# Nanobody edits against an EthD domain-containing protein

The target is an EthD domain-containing protein from Pseudomonadota.

Target sequence: MFKMIGLLKRKPGLTHQEFKQYYESHHRVIGEKYLTGRAVKYVRRYLTGFPDIITGKTPEQPYDVVLEIWYPDKATFEKTSVELAAPEVAAEIAADEDKLFDRDKNAFFYLDEHESELTR

Starting binder, numbered sequentially rather than by an antibody scheme: EVQLVESGGGLVQAGGSLRLSCAASGSLSSVIIMGWYRQAPGKQRVVVASILFDGSTTYSNSVKGRFTISRDNAKNTVYLQMNSLKPEDTAVYYCWLLDSKFYAYWGQGTQVTVSS

A model of the two together, with the target as the first chain:
């Protein structure tokens, strides 16, 4: 399993609700078009910051969503990335990302995952 | 600003060899994939070969065993050694890269013409 994440920041001027609604109704659909049959997981994890107990306000957070995409292996990740780099595909994805993200603040990683057993 | 410049194309007889180069310059985030696409007359761009951040390589079936992709890590340069060339390899060859923010960049292309 090759697991990658994106730490993604919403475009300035979008509320959290507008960001989520656009992502789930538009950008998600584009993602599913190109990841179906290639990725085994495509998950958006929307982040909620803790309110400051003194002010009652939630500070602006560095990220708004954790994107997770899992591929069966690194070869599938590479193949998918190469296919998504095709000029017309990349242009479609980039145009939609420009509506949704502050792309300079996005960060991407692949994971080395270690899991503890916590049963009773 | 990222720029890709291809070189090494030209006219060659069937069975011959060419080596393409692609130099990446400008303000780069880390490069995670570099590679080559080609576009034959009247056809769509198709993948030829790519090299991943860990040095692993992928080839299309039509070029396996004939083409070799390699990278000079010190220069952000990728090479495509093309051996046993066939007329079917005639195309414009485009260098491309993907950076760590998943932006894709493309070169202007270099013509390869293989005569029988």
């Amino acid at each position: 399993m090759f697991k990658m994440i994106g730490l993604l920041k919403r475009k300035p001027g979008l509320t959290h609700q507008e960001f989520k609604q656009y992502y789930e109704s538009h950008h998600r659909v584009i993602g599913e078009k190109y990841l179906t049959g290639r990725a085994v997981k495509y998950v958006r994890r929307y982040l909620t910051g803790f309110p400051d107990i003194i002010t009652g306000k939630t500070p602006e957070q560095p990220y708004d969503v954790v994107l997770e995409i899992w591929y069966p292996d690194k070869a599938t990740f590479e193949k998918t990335s190469v296919e998504l780099a095709a000029p017309e595909v990349a242009a479609e994805i980039a145009a939609d990302e420009d509506k949704l993200f502050d792309r300079d603040k996005n960060a991407f990683f692949y994971l080395d995952e270690h899991e503890s057993e916590l049963t009773r | 600003e990222v720029q890709l410049v291809e070189s090494g194309g030209g006219l060659v007889q069937a069975g011959g060899s060419l080596r393409l180069s692609c130099a990446a310059s400008g303000s780069l985030s880390s490069v995670i994939i570099m590679g080559w696409y080609r576009q034959a007359p009247g056809k769509q761009r198709v993948v030829v070969a790519s090299i991943l951040f860990d040095g692993s390589t992928t080839y299309s079936n039509s070029v396996k065993g004939r083409f070799t992709i390699s990278r000079d890590n010190a220069k952000n340069t990728v090479y495509l050694q093309m051996n046993s060339l066939k007329p079917e390899d005639t195309a414009v060859y485009y260098c491309w890269l993907l950076d760590s923010k998943f932006y894709a960049y493309w070169g202007q292309g270099t013509q390869v013409t293989v005569s029988s």

All structures and outcomes here are computed predictions, not measurements.

## F53R

True or false: the F53R mutant is predicted to bind about as well as the reference, the best design so far (initially the starting binder)?

Result: False; predicted binding is far worse. Binder Phe53, in CDR2, rests against target Phe2 and Tyr110. With arginine, no reliable complex emerges, suggesting that this aromatic patch suits a ring better than a flexible, charged chain.

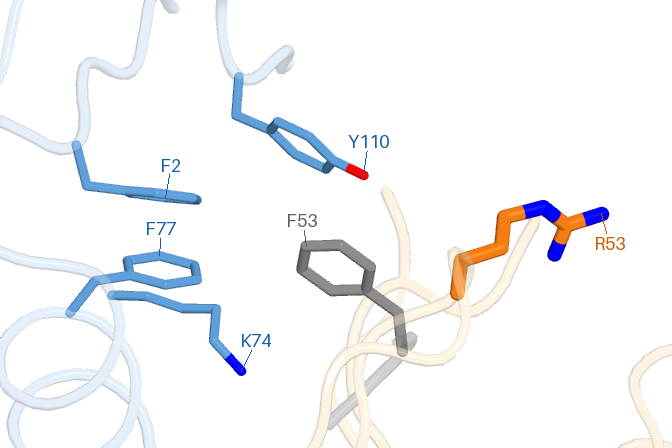
F53R beside target Phe2, Lys74, Phe77 and Tyr110, with the old side chain gray, the new one orange and target residues blue. Only one of the repeated predictions is pictured each time, with dashes for its possible hydrogen bonds; the text goes by what most predictions agree on, which may be fewer bonds.

## L98F and K101D

With L98F and K101D, is the modelled complex more or less stable?

Result: Less stable. In CDR3, Phe98 presses on target Ser81, which leucine only grazes. However, Asp101 loses the lysine's hydrogen bonds to the backbone of target Asp104 and Asn106. A short acid may be unwelcome near that aspartate, though the pair leaves neither edit isolated.

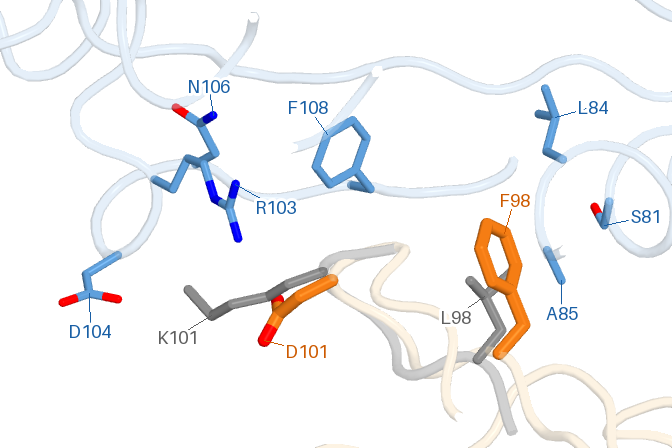
L98F and K101D near target Ser81, Asp104, Asn106 and Phe108.

## W96R

Does W96R improve predicted recognition of the target?

Result: No, recognition worsens greatly. Binder Trp96, at the base of CDR3, covers target Val82 and Ala85, and the arginine mutant cannot be placed with confidence. These small nonpolar helix residues probably need a broad hydrophobic partner and offer nothing to offset a charge.

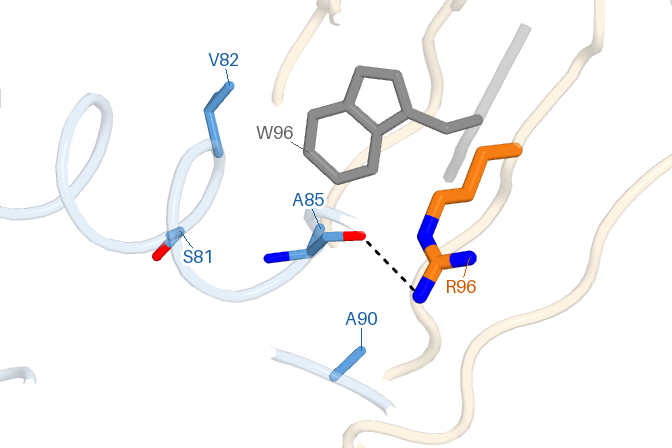
W96R with target Ser81, Val82, Ala85 and Ala90.

## L52F and Y103R

Would a binder carrying L52F and Y103R be expected to hold the target more firmly?

Result: No, less firmly. Binder Leu52 lies against target Lys74 and Glu78; phenylalanine keeps only Glu78, which also loses its hydrogen bond from binder Thr58. In CDR3, the new arginine trades tyrosine's packing and hydrogen bond with target Arg103 for a salt bridge to target Asp104. The ring may disturb CDR2, but this mutant cannot separate the two effects.

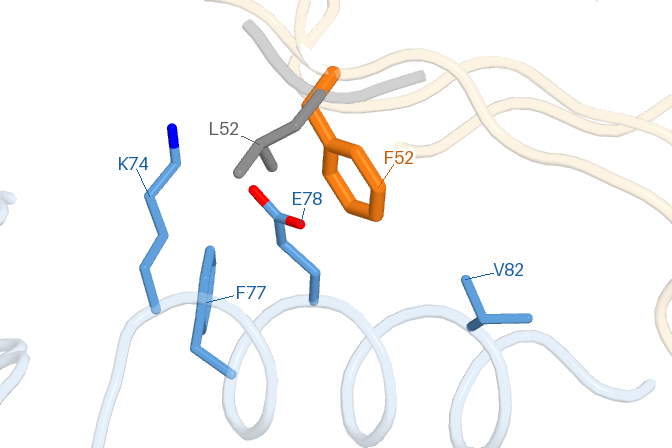
L52F near target Lys74, Phe77, Glu78 and Val82.

## D54Q and S56I

True or false: D54Q with S56I leaves predicted binding about the same?

Result: False; it is worse. Binder Asp54 forms a salt bridge with target Lys74, whereas neutral glutamine hydrogen-bonds to target Tyr110 instead. Ile56 only brushes Lys74, and binder Leu52 loses its packing there. The missing charge pair is a plausible cause, though Ile56 may contribute.

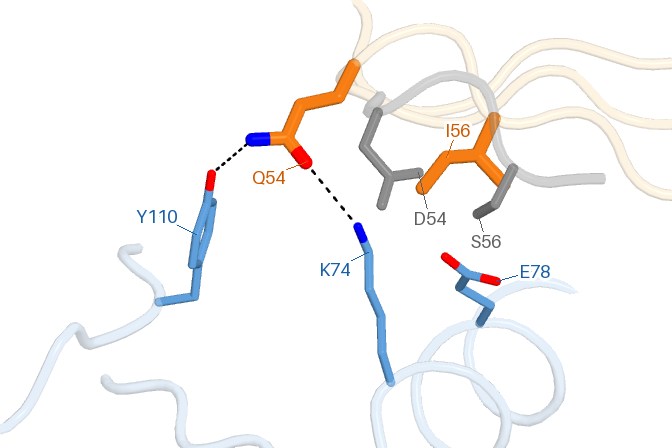
D54Q and S56I with target Lys74, Glu78 and Tyr110.

## S50K

Does S50K make the computed complex more or less stable?

Result: Less stable. Binder Ser50, in CDR2, hydrogen-bonds to target Glu78. Lysine makes a salt bridge there and reaches target Val82, but binder Val47 loses its packing on Val82, and binder Tyr37 its hydrogen bond to that backbone. The long side chain seems to crowd its framework neighbours despite the complementary charge.

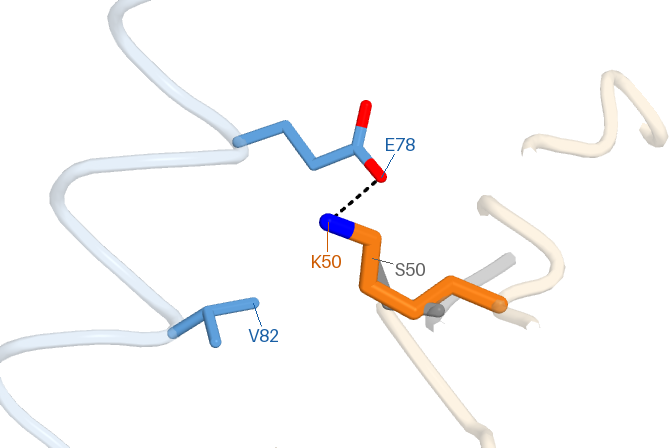
S50K beside target Glu78 and Val82.

## T58K and S100A

Are T58K and S100A predicted to improve recognition?

Result: No; recognition is essentially unaffected. Binder Lys58 leans on target Glu78 in place of threonine's hydrogen bond, and Ala100, like serine, scarcely meets target Phe108. That hydrogen bond appears dispensable in this combination.

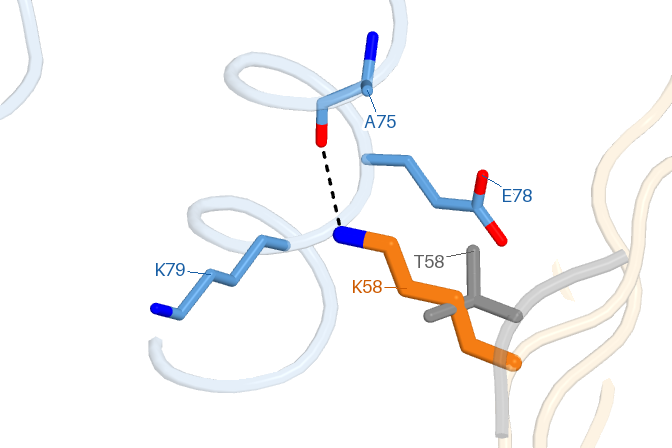
T58K near target Ala75, Glu78 and Lys79.

## S56Y

With S56Y, would the binder's modelled grip be firmer?

Result: No, about as firm as before. Binder Ser56 only skims target Glu78, while tyrosine settles against target Lys74 and Ala75. Elsewhere, binder Arg45 loses contact with target Pro87, and binder Phe53 with target Phe2, so gains and losses may cancel.

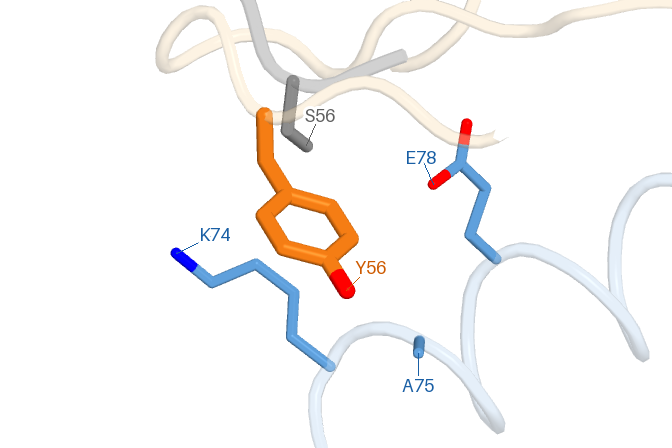
S56Y with target Lys74, Ala75 and Glu78.

## K101R

True or false: the K101R mutant and the reference are predicted to bind about equally?

Result: True, about equally. Binder Arg101 replaces lysine's backbone hydrogen bonds with packing and a salt bridge to target Asp104. Considered alongside the earlier aspartate, this suggests that either long, positive side chain suits the site.

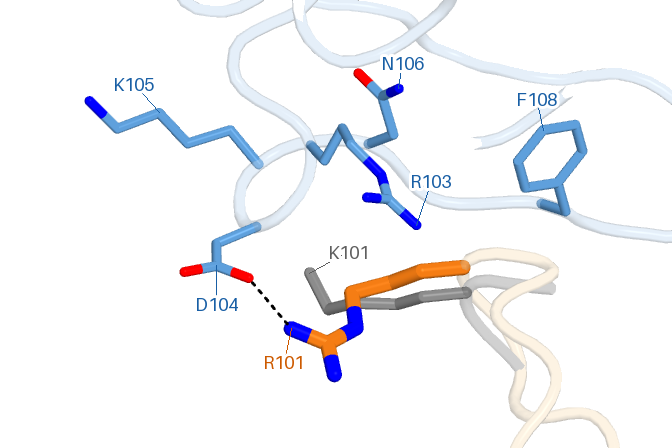
K101R near target Asp104, Lys105, Asn106 and Phe108.

## L52K and F102T

If L52K and F102T go in, is the predicted complex more or less stable?

Result: Less stable. Binder Lys52 keeps leucine's contacts and adds a salt bridge to target Glu78. In CDR3, Phe102 spans target Met4, Phe77 and Phe108, but threonine reaches only Phe108. Uncovering this hydrophobic patch is the likelier cost, although neither edit is tested alone.

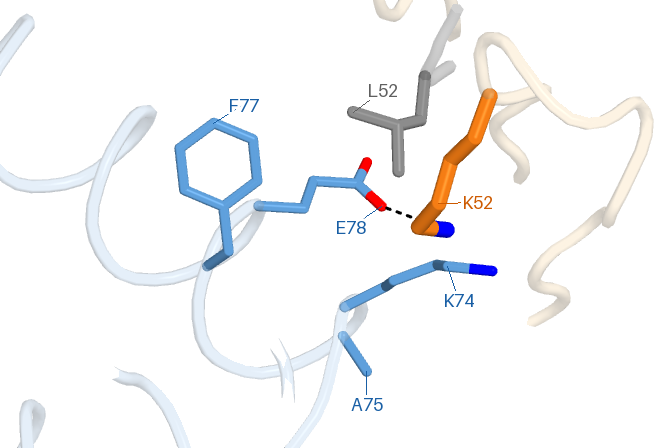
L52K beside target Lys74, Ala75, Phe77 and Glu78.

## Y103F

Does Y103F bring better computed recognition?

Result: No; recognition barely changes. The binder's phenylalanine still lies against target Arg103 but lacks tyrosine's hydrogen bond to it. The hydroxyl apparently adds little.

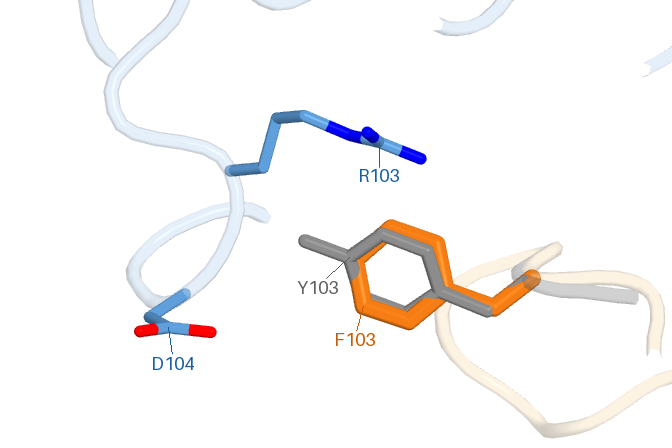
Y103F with target Arg103 and Asp104.

## F53I

Would F53I be expected to tighten the binder's hold?

Result: No, it loosens it. Binder Ile53 makes no lasting contact with the target, giving up Phe2 and Tyr110, and binder Ser50 loses its hydrogen bond to target Glu78. With arginine also faring poorly, this site seems to need a ring's reach and flat face, beyond mere hydrophobicity.

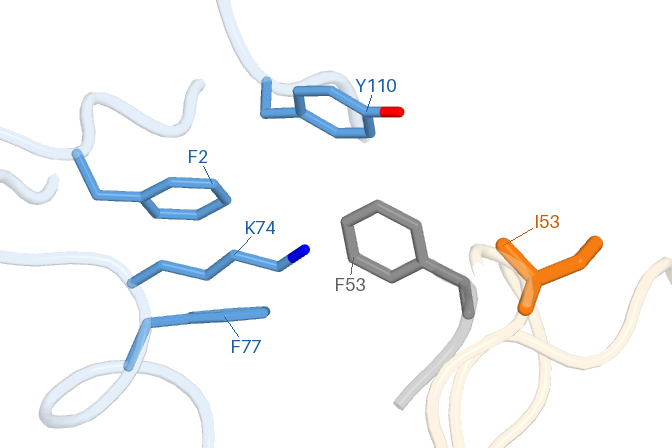
F53I near target Phe2, Lys74, Phe77 and Tyr110.

## S56N and S100G

True or false: S56N with S100G binds about as well as the reference in the prediction?

Result: False; it binds better and becomes the reference, carrying both edits forward. Like the serines they replace, binder Asn56 and Gly100 only graze target Glu78 and Phe108, respectively, so their own contacts do not explain the gain. Binder Ile32 now meets target Phe77 and binder Leu98 meets target Ser81, while binder Tyr37 leaves target Val82. The loops may settle differently, but neither edit can be credited alone.

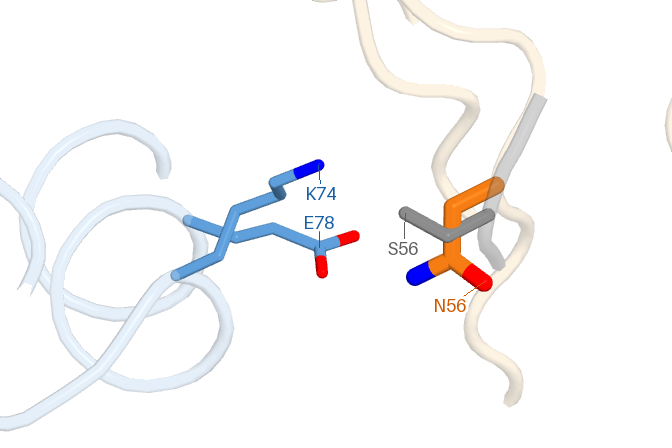
S56N beside target Lys74 and Glu78.

## F102T and A104G

Do F102T and A104G leave the modelled complex more or less stable?

Result: Far less stable. Binder Thr102 again gives up target Met4 and Phe77, and Gly104 removes the methyl group that rests on target Ala85. Binder contacts with target Pro87, Glu78 and Asp104 also thin, despite some new packing elsewhere. Both F102T mutants fall behind, pointing to the ring's importance, though glycine may also loosen CDR3.

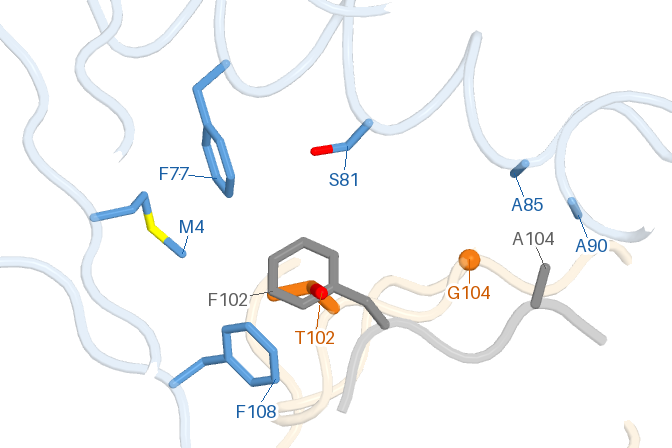
F102T and A104G with target Met4, Phe77, Ala85 and Phe108.

## Y103R

Does Y103R on its own improve predicted recognition?

Result: Yes, recognition improves, and this mutant becomes the reference. Where tyrosine lies against target Arg103, the binder's arginine forms a salt bridge with target Asp104, apparently outweighing the nearby like charge. Binder Leu98 also gains contact with target Ala85. The earlier setback with this edit may therefore reflect L52F, although the reference has changed too.

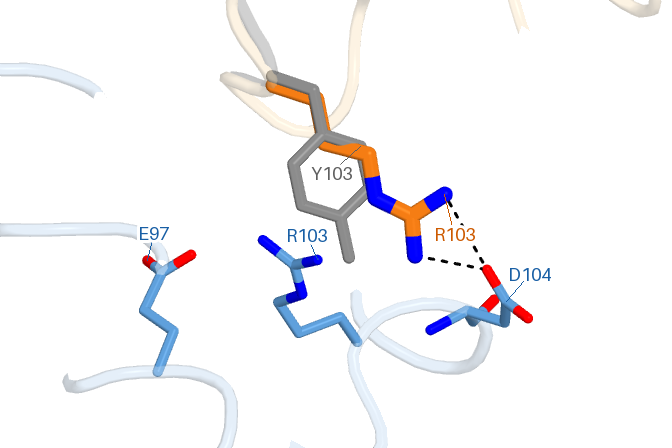
Y103R near target Glu97, Arg103 and Asp104.

## R103G

With R103G, would the binder be predicted to hold on more firmly?

Result: No, far less firmly, with no dependable binding arrangement. Glycine relieves any repulsion from target Arg103 but cannot bridge to target Asp104. Since tyrosine and phenylalanine are workable without that bridge, the loss of a substantial side chain, or extra loop flexibility, probably matters too.

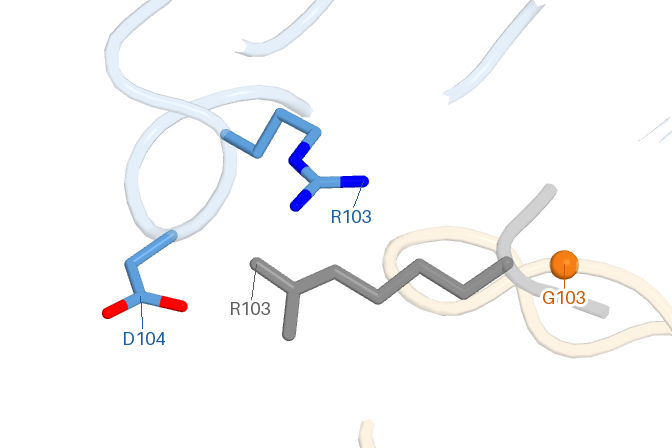
R103G beside target Arg103 and Asp104.

## What this target wants from a binder

The best design carries S56N, S100G and Y103R. It has a confidently modelled interface and is predicted to bind far better than the starting binder.

Final sequence: EVQLVESGGGLVQAGGSLRLSCAASGSLSSVIIMGWYRQAPGKQRVVVASILFDGNTTYSNSVKGRFTISRDNAKNTVYLQMNSLKPEDTAVYYCWLLDGKFRAYWGQGTQVTVSS

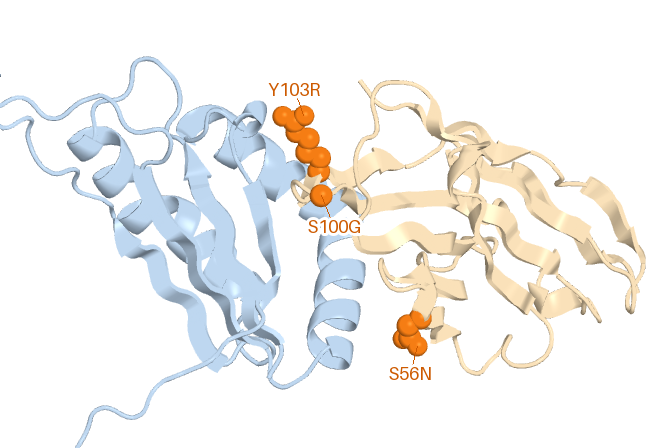
The final complex, with the target pale blue, the binder pale orange and side chains that differ from the start as orange spheres.

The predictions favor large aromatic binder residues over the target's nonpolar patches: Phe53 on Phe2, Phe77 and Tyr110; Trp96 on Val82 and Ala85; and probably Phe102 on Met4, Phe77 and Phe108.

Around target Asp104, they favor long, positive binder side chains: lysine or arginine at 101 and arginine at 103. Beside target Lys74 and Glu78, they favor the binder's small, polar Ser50 and, on evidence from paired edits, Leu52 and acidic Asp54. Binder Asn56 and Gly100 are favored as a pair.

The predictions argue against arginine or isoleucine at binder position 53, arginine at 96, lysine at 50, glycine at 103 and, less certainly, aspartate at 101 and threonine at 102. An added salt bridge is no guarantee of improvement, especially when existing packing is lost.